# Reading a minibinder interface, one mutation at a time

The target, an antitermination protein from Gammaproteobacteria: MRDIQQVLERWGAWAAADSSGVDWKPIAAGFKGLIPQGIKSKPQCDDDEGIKVDGCVARLRKFKTEEYELVIAHFVIGISLRKIAKKRKCSDGTIRKELQTAMGFINGCLAMLCEP

The starting minibinder, 93 residues long: SRAELEWWLEMLKFSADDPPHLLRVYHYILKKFPRLITFEQRKEIARLFGRSEEKYVRRFIEFSKKYLPGFSEEEAEELLREYRRAKREVERQ

Modelled complex:
């Protein structure tokens, strides 16, 4: 049984390595000055898993744009939740709750797609 | 296999309103099926970008150049023409 946190961490590394700067520029611009220098070497999922998770994240964009942006900012761009909370001028707890909601949505989408 | 390629080509049609995802699916197709995808199929994909900014179709062409030996400037220009035709058709709405 996989942990959605770990799934999204591996997907985020995969997406960061494969993405064009074009995909993330609007979101990254919102966090200028907070973006970590360089991408830390992190374990990536393979392409088969990456593209499935990517489809689930894309569906989140359609319904919950702010949650989608949080997922990208945290898992792909690598901005800490504390820095995101500071930028949005809200508590760390608020951001963690929002992220958990987004992760639940993605996990639900994955459960529907990965069922044999 | 050819059946797997056809499945992903159908899935691309559902990605047309999300150009970054469309590009990632295309990149995956090129890594997995570079010898099976045809120029006609790539023209169809170029048309799927018709709802998006030109920067996305140019990235799509860059991926084609990177992964497909023999990809020519003539092919690149025809893919751009397909995109522009599709974009005009969307705008005629």
């Amino acid at each position: 049984m996989r942990d959605i946190q770990q799934v999204l961490e591996r997907w985020g590394a995969w997406a960061a390595a494969d993405s064009s700067g074009v995909d993330w520029k609007p979101i990254a611009a919102g966090f200028k000055g907070l973006i970590p220098q360089g991408i830390k070497s992190k374990p990536q999922c393979d392409d088969d898993e990456g593209i499935k998770v990517d489809g689930c994240v894309a569906r989140l964009r359609k319904f919950k744009t702010e949650e989608y942006e949080l997922v990208i900012a945290h898992f792909v761009i690598g901005i800490s939740l504390r820095k995101i909370a500071k930028k949005r001028k809200c508590s760390d707890g608020t951001i963690r709750k929002e992220l958990q909601t987004a992760m639940g949505f993605i996990n639900g989408c994955l459960a529907m797609l990965c069922e044999p | 296999s050819r059946a797997e390629l056809e499945w992903w080509l159908e899935m691309l049609k559902f990605s047309a309103d999300d150009p970054p995802h469309l590009l990632r699916v295309y990149h995956y197709i090129l890594k997995k099926f570079p010898r099976l995808i045809t120029f006609e199929q790539r023209k169809e994909i170029a048309r799927l970008f018709g709802r998006s900014e030109e920067k996305y179709v140019r990235r799509f062409i860059e991926f084609s150049k990177k992964y497909l030996p023999g990809f020519s400037e003539e092919e690149a220009e025809e893919l751009l023409r397909e995109y522009r035709r599709a974009k005009r058709e969307v705008e005629r709405q």

The site combines a helical surface of the target, including Asp47, Asp48, Ile51 and Asp54, with a loop around its Ser20 and Val22. Every structure and binding effect described here is predicted by computation, not measured. Each candidate makes one mutation in the reference, the best binder so far.

## Ser15 to Gly

Problem: Ser15, in binder helix 1, makes no lasting contact with the target. Is a Gly candidate predicted to outperform the reference at binding?

Solution: Yes, and it becomes the reference. Gly15 grazes target Gly55 and Ala58, while binder Trp7, Trp8 and Met11 gain contacts. Removing the side chain may let the helix settle closer.

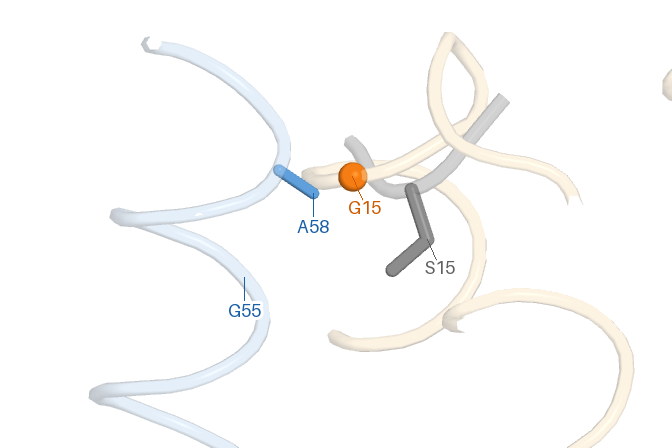
Ser15 to Gly near target Gly55 and Ala58, with the old binder overlaid on the new pose (old side chain gray, new orange, target residues blue). The close-ups each come from a single predicted structure, whose polar contacts are dashed; a bond that most other predictions lack is treated as absent in the text.

## Met11 to Thr

Problem: Binder Met11, in helix 1, rests against target Ile51, Lys52 and Leu113. Would Thr make predicted binding worse or better?

Solution: Far worse. The candidate cannot be placed reliably on the target, so its contacts are unknown. Short, branched threonine probably cannot fill methionine's space.

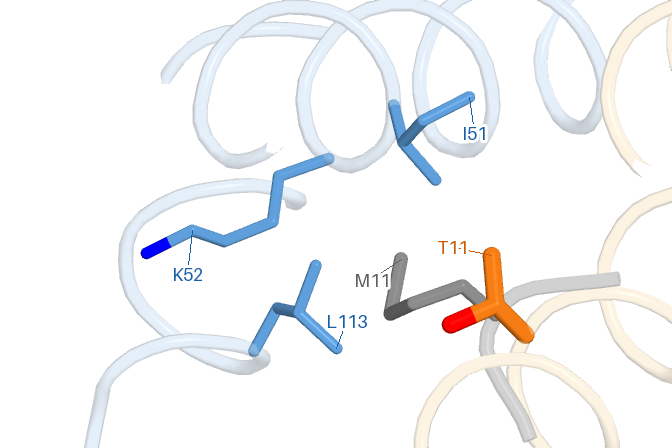
Met11 to Thr, overlaid on the earlier pose beside target Ile51, Lys52 and Leu113.

## Met11 to Asp

Problem: Asp puts a charge where binder Met11 meets that same patch. How should this candidate rank in predicted binding?

Solution: Below the reference. Asp11 forms a salt bridge with target Arg59, and the pose shifts. The ion pair apparently cannot replace methionine's nonpolar packing.

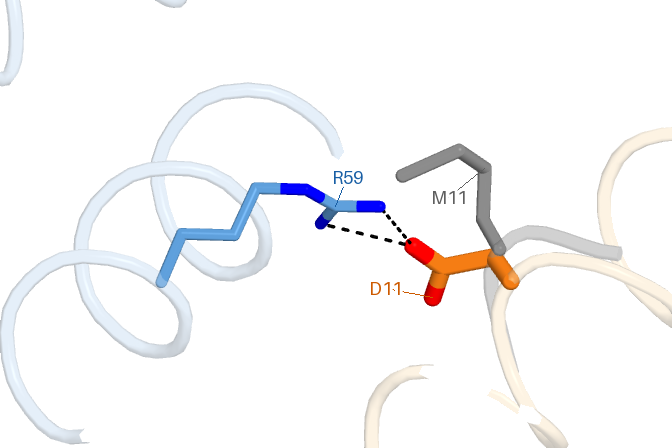
Met11 to Asp near target Arg59, with the old binder overlaid on the new pose.

## Phe14 to Glu

Problem: Binder Phe14, in helix 1, covers target Gly55, Cys56, Arg59, Cys109 and Leu113. Does Glu hurt or help modelled binding?

Solution: It hurts. Glu14 pairs with target Arg59 but gives up the ring's broad contact, which seems to matter more on this largely nonpolar patch.

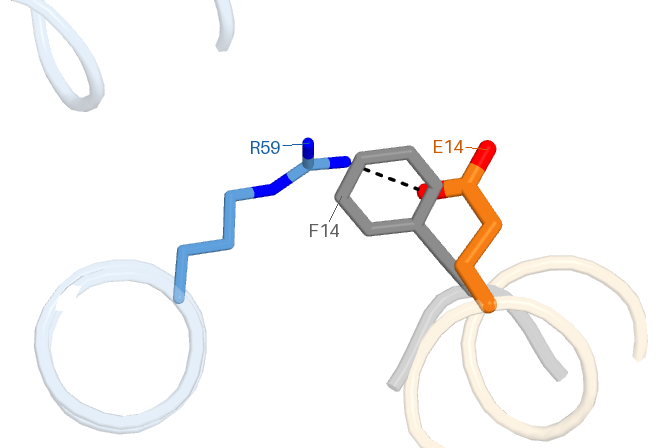
Phe14 to Glu near target Arg59, with the old binder overlaid on the new pose.

## Phe14 to Arg

Problem: Arg brings the opposite charge to the patch under binder Phe14. Is it expected to render binding less effective?

Solution: Yes, less effective. Arg14 only brushes target Arg59. Lost packing is the likely cause, perhaps compounded by repulsion between the arginines.

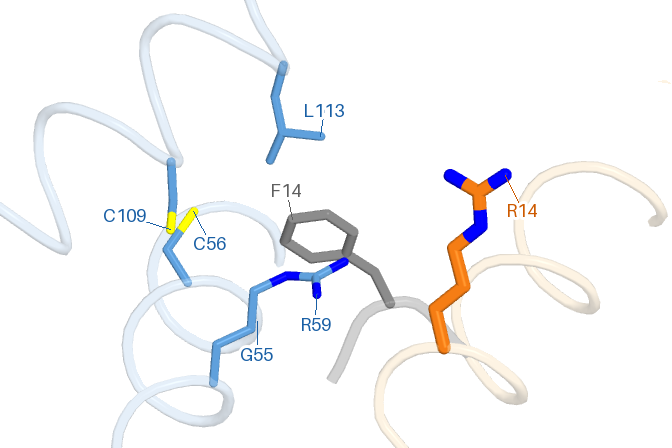
Phe14 to Arg beside target Gly55, Cys56, Arg59, Cys109 and Leu113.

## Tyr28 to Arg

Problem: Binder Tyr28, in helix 2, touches target Trp14 and Asp47 and hydrogen-bonds to target Asp18. What does Arg do to predicted affinity?

Solution: It raises it greatly, and this candidate becomes the reference. Arg28 stays against target Trp14 and forms salt bridges with both aspartates, suggesting that a positive charge suits this acidic corner. Binder Asp17 also pairs with target Lys62.

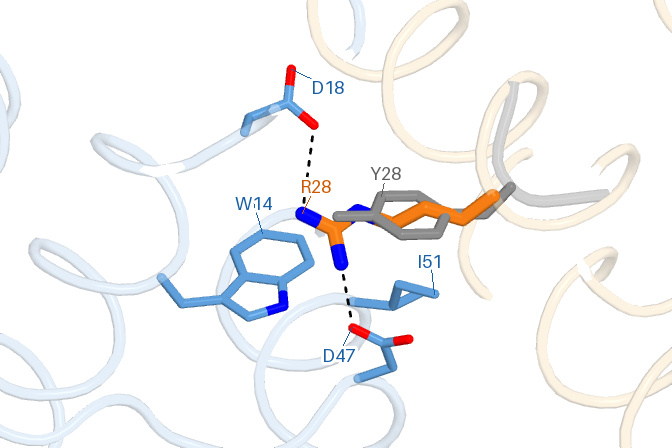
Tyr28 to Arg among target Trp14, Asp18, Asp47 and Ile51.

## Arg28 to Ile

Problem: Binder Arg28 now links target Asp18 and Asp47. Does an Ile candidate outperform the reference in computed binding?

Solution: No, it underperforms. Ile28 contacts target Asp47 and Ile51 but forms neither salt bridge, a loss that may matter in this version of the binder.

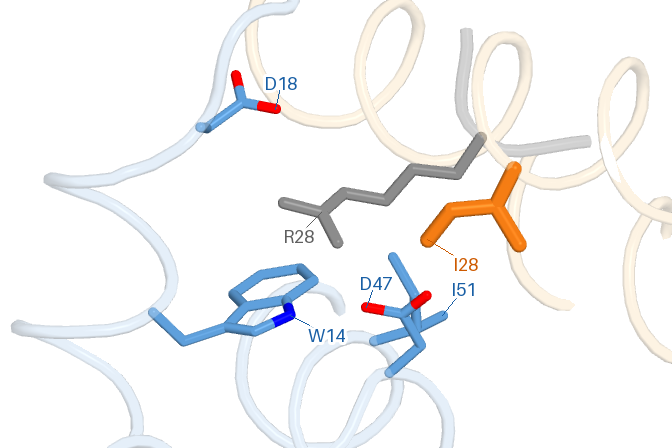
Arg28 to Ile among target Trp14, Asp18, Asp47 and Ile51.

## Phe14 to Arg, with Arg28 present

Problem: In this reference, binder Phe14 lies against target Gly55, Cys56, Arg59 and Leu113. Would Arg make predicted binding worse or better here?

Solution: Worse. Arg14 retains only the contact with target Leu113, again suggesting that the patch prefers a hydrophobic partner.

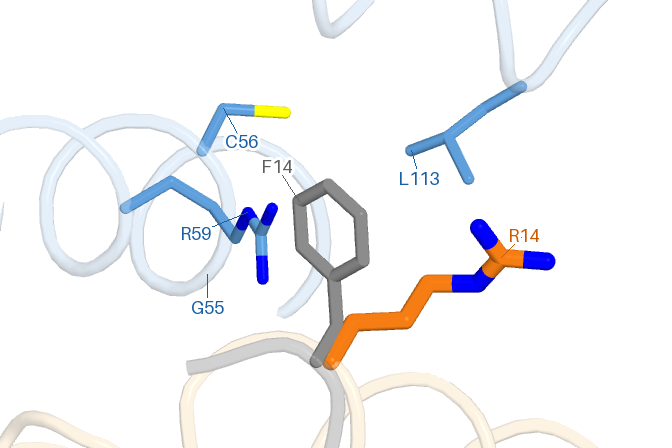
Phe14 to Arg beside target Gly55, Cys56, Arg59 and Leu113.

## Glu4 to Arg

Problem: Binder Glu4, in helix 1, sits near target Asp48, which is also negative. Where should an Arg candidate rank in predicted binding?

Solution: Above the reference, which it replaces. Arg4 forms a salt bridge with target Asp48, plausibly turning repulsion into attraction. Binder Trp7 also gains contacts with target Glu115 and Pro116 and a hydrogen bond to the backbone of target Cys114.

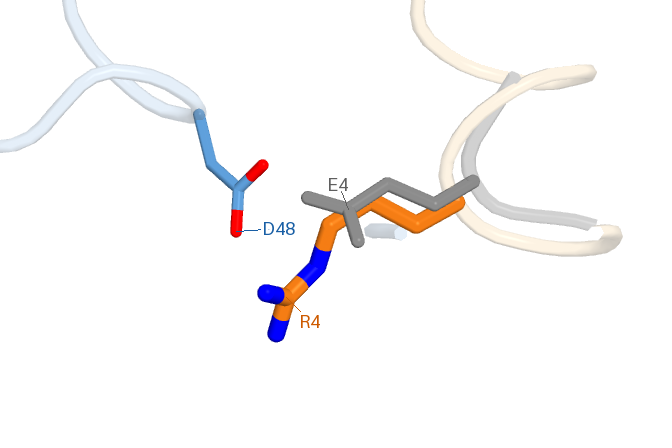
Glu4 to Arg next to target Asp48.

## Arg28 to Val

Problem: Binder Arg28 still engages target Trp14, Asp18 and Asp47. Does Val hurt or help modelled binding?

Solution: Neither, so Arg28 stays. Val28 leans on target Asp47 and Ile51, and binder His27 gains a hydrogen bond to target Asp18. That may offset the lost salt bridges, but the contacts do not clearly explain why Val is tolerated when Ile, in an earlier reference, is not.

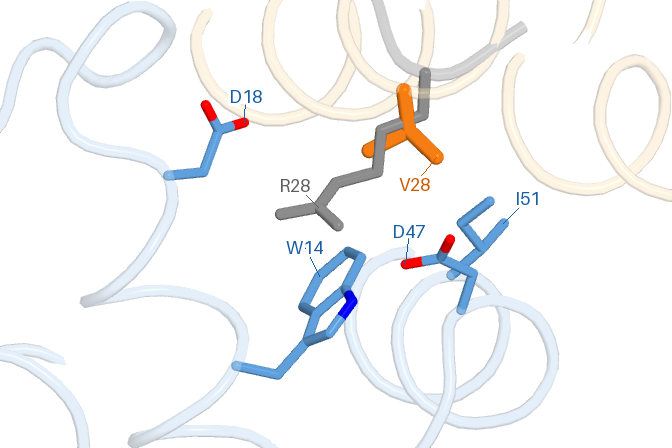
Arg28 to Val among target Trp14, Asp18, Asp47 and Ile51.

## Trp8 to Tyr

Problem: Binder Trp8, in helix 1, touches target Asp47 and Ile51 and hydrogen-bonds to target Asp48. Is Tyr expected to render binding less effective?

Solution: No, about equally effective, and Trp8 stays. Tyr8 keeps the hydrogen bond and the contact with target Ile51, so either aromatic donor seems adequate.

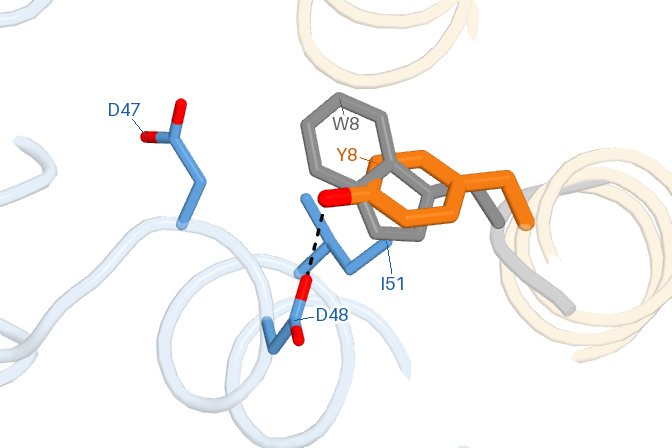
Trp8 to Tyr beside target Asp47, Asp48 and Ile51.

## Arg24 to His

Problem: Binder Arg24, in helix 2, contacts target Asp18 and Trp24 and forms a salt bridge with target Asp54. What does His do to predicted affinity?

Solution: It leaves it about the same, and Arg24 remains. His24 hydrogen-bonds to target Asp54 and touches target Asp18, Val22 and Trp24, probably filling much the same role.

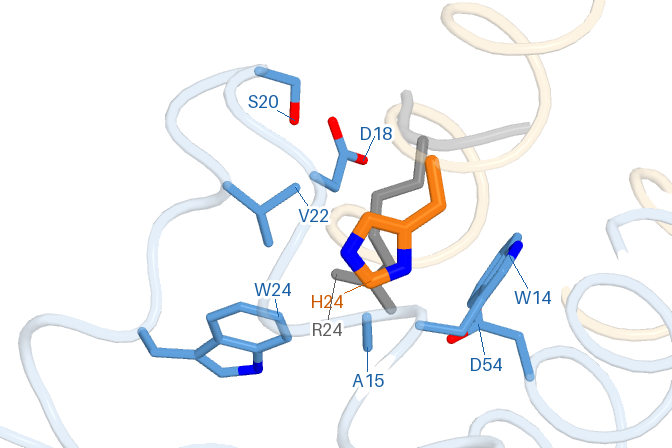
Arg24 to His with nearby target residues, including Asp18, Val22, Trp24 and Asp54.

## Phe14 to Ile

Problem: Binder Phe14 covers target Gly55, Cys56, Arg59 and Leu113, and its backbone hydrogen-bonds to that arginine. Is an Ile candidate predicted to outperform the reference?

Solution: No, they perform alike, and Phe14 stays. Ile14 keeps all these contacts except target Cys56, suggesting that an aromatic ring is optional.

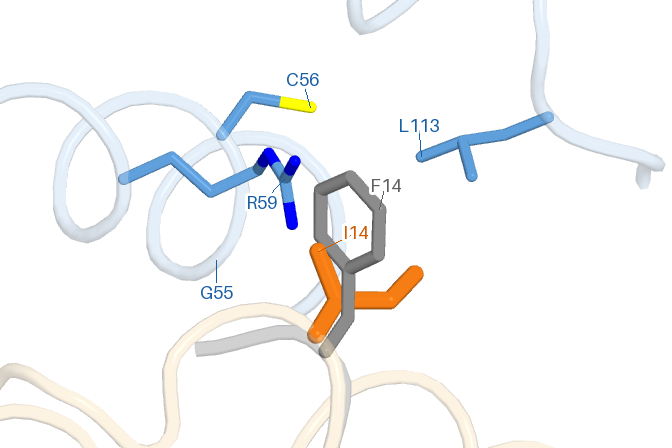
Phe14 to Ile beside target Gly55, Cys56, Arg59 and Leu113.

## Arg59 to Lys

Problem: The binder's own Arg59, in helix 4, hydrogen-bonds to the backbone of target Ser20. Would Lys make computed binding worse or better?

Solution: Neither, and the reference holds. Lys59 only skims target Ser20, so the hydrogen bond probably contributes little.

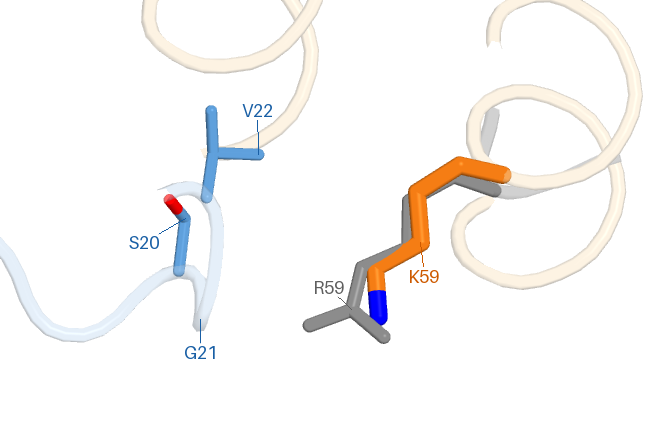
Binder Arg59 to Lys near target Ser20, Gly21 and Val22.

## His21 to Arg

Problem: Binder His21, in helix 2, hydrogen-bonds to target Asp54 and touches target Ala58. How should an Arg candidate rank in predicted binding?

Solution: Level with the reference, which stays. Arg21 forms a salt bridge with target Asp54 and still reaches target Ala58, apparently exchanging one polar link for another.

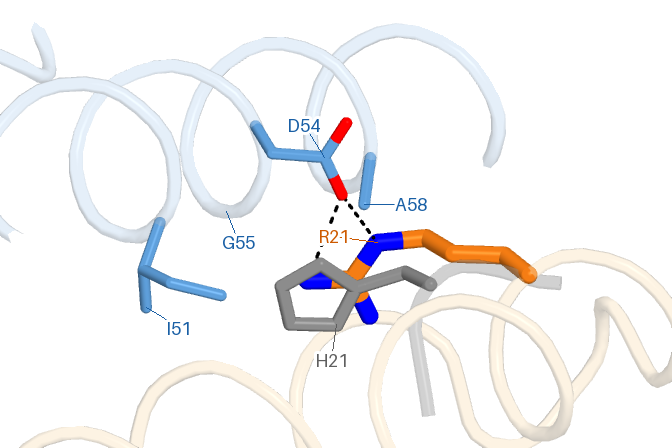
His21 to Arg beside target Ile51, Asp54, Gly55 and Ala58.

## Arg59 to Gly

Problem: Gly removes the side chain with which binder Arg59 reaches target Ser20. Does that hurt or help modelled binding?

Solution: Neither, and the mutation is set aside. Gly59 has no persistent target contact, while binder Tyr56 picks up target Val22. Position 59 again appears peripheral.

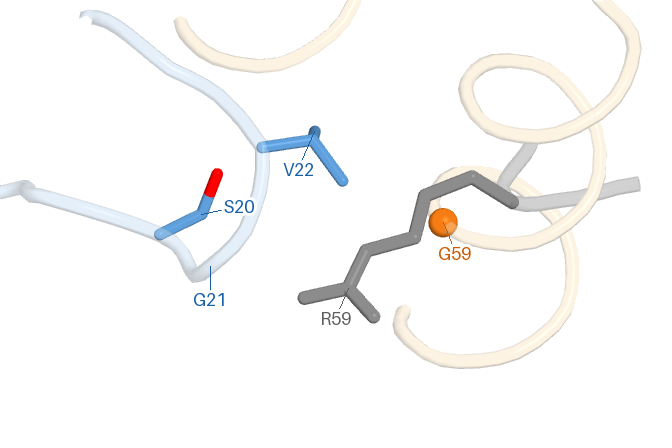
Binder Arg59 to Gly near target Ser20, Gly21 and Val22.

## Phe14 to Leu

Problem: Binder Phe14 sits against target Gly55, Cys56, Arg59 and Leu113. Is Leu expected to render binding less effective?

Solution: No, about equally effective, and Phe14 remains. Leu14 reaches all four residues, supporting the idea that hydrophobic bulk is what counts.

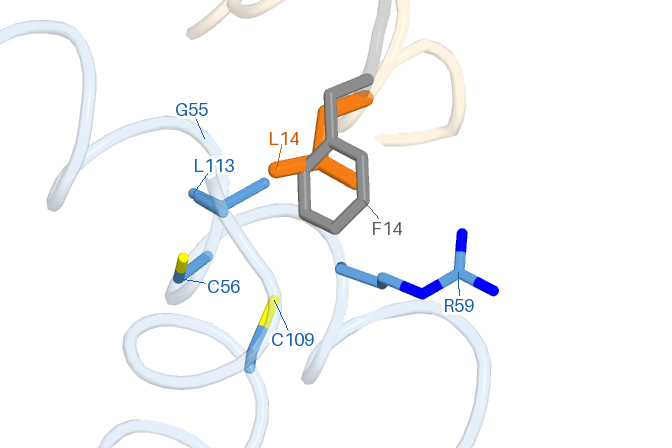
Phe14 to Leu beside target Gly55, Cys56, Arg59, Cys109 and Leu113.

## Phe63 to Leu

Problem: Binder Phe63, in helix 4, rests on target Ser20. What does Leu do to predicted affinity?

Solution: It leaves it essentially alone, so Phe63 stays. Leu63 makes the same contact, which apparently needs no ring.

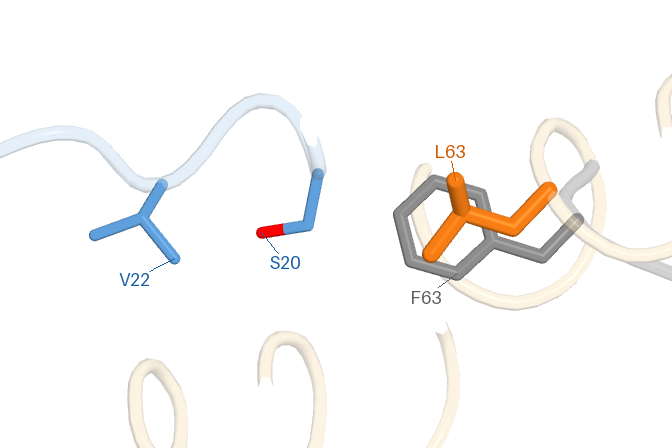
Phe63 to Leu near target Ser20 and Val22.

## His21 to Lys

Problem: Binder His21 touches target Ala58 and hydrogen-bonds to target Asp54. Does a Lys candidate outperform the reference in predicted binding?

Solution: No, it underperforms by a wide margin. Lys21 touches both residues but forms no hydrogen bond or salt bridge with the aspartate, and binder Phe14 loses its backbone hydrogen bond to target Arg59. Since Arg is tolerated, bonding geometry probably matters more than charge alone.

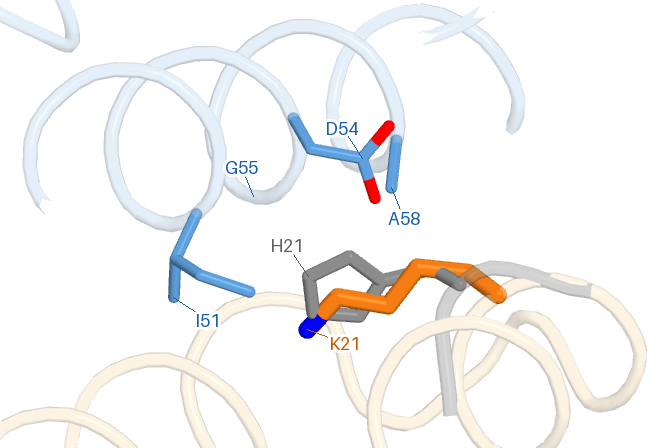
His21 to Lys beside target Ile51, Asp54, Gly55 and Ala58.

## The resulting design

The best design carries Glu4 to Arg, Ser15 to Gly and Tyr28 to Arg. It is predicted to bind far better than the start, with a confidently modelled interface.

Its sequence: SRARLEWWLEMLKFGADDPPHLLRVYHRILKKFPRLITFEQRKEIARLFGRSEEKYVRRFIEFSKKYLPGFSEEEAEELLREYRRAKREVERQ

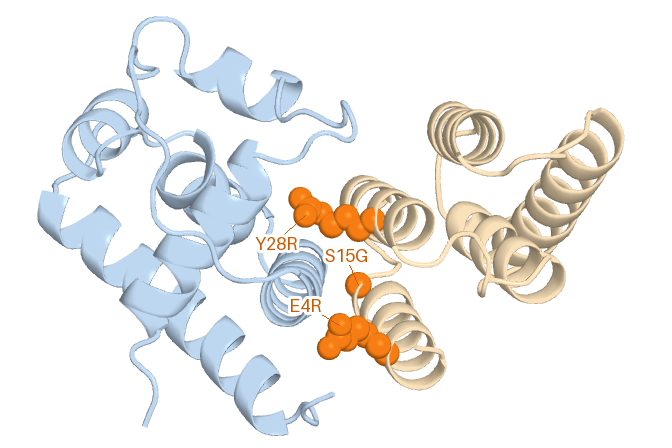
The final complex, with the target pale blue, the binder pale orange and the side chains that differ from the start as orange spheres.

## What this target wants

Along binder helix 1, the predictions favor nonpolar coverage of target Ile51, Gly55 and Leu113: Met at position 11, and Phe, Ile or Leu at 14. They also favor tiny Gly over Ser at 15, and accept Trp or Tyr at 8.

Facing the target's aspartates, they favor Arg at binder positions 4 and 28, although Val matches Arg at 28 once Arg4 is present. At 21 and 24, His or Arg can supply a polar link to target Asp54. Binder positions 59 and 63 tolerate the mutations tried.

The predictions argue against Thr or Asp at binder position 11, charged residues at 14, Lys at 21 and Glu at 4. Tyr and Ile at 28 also trail Arg in the binders where they are compared.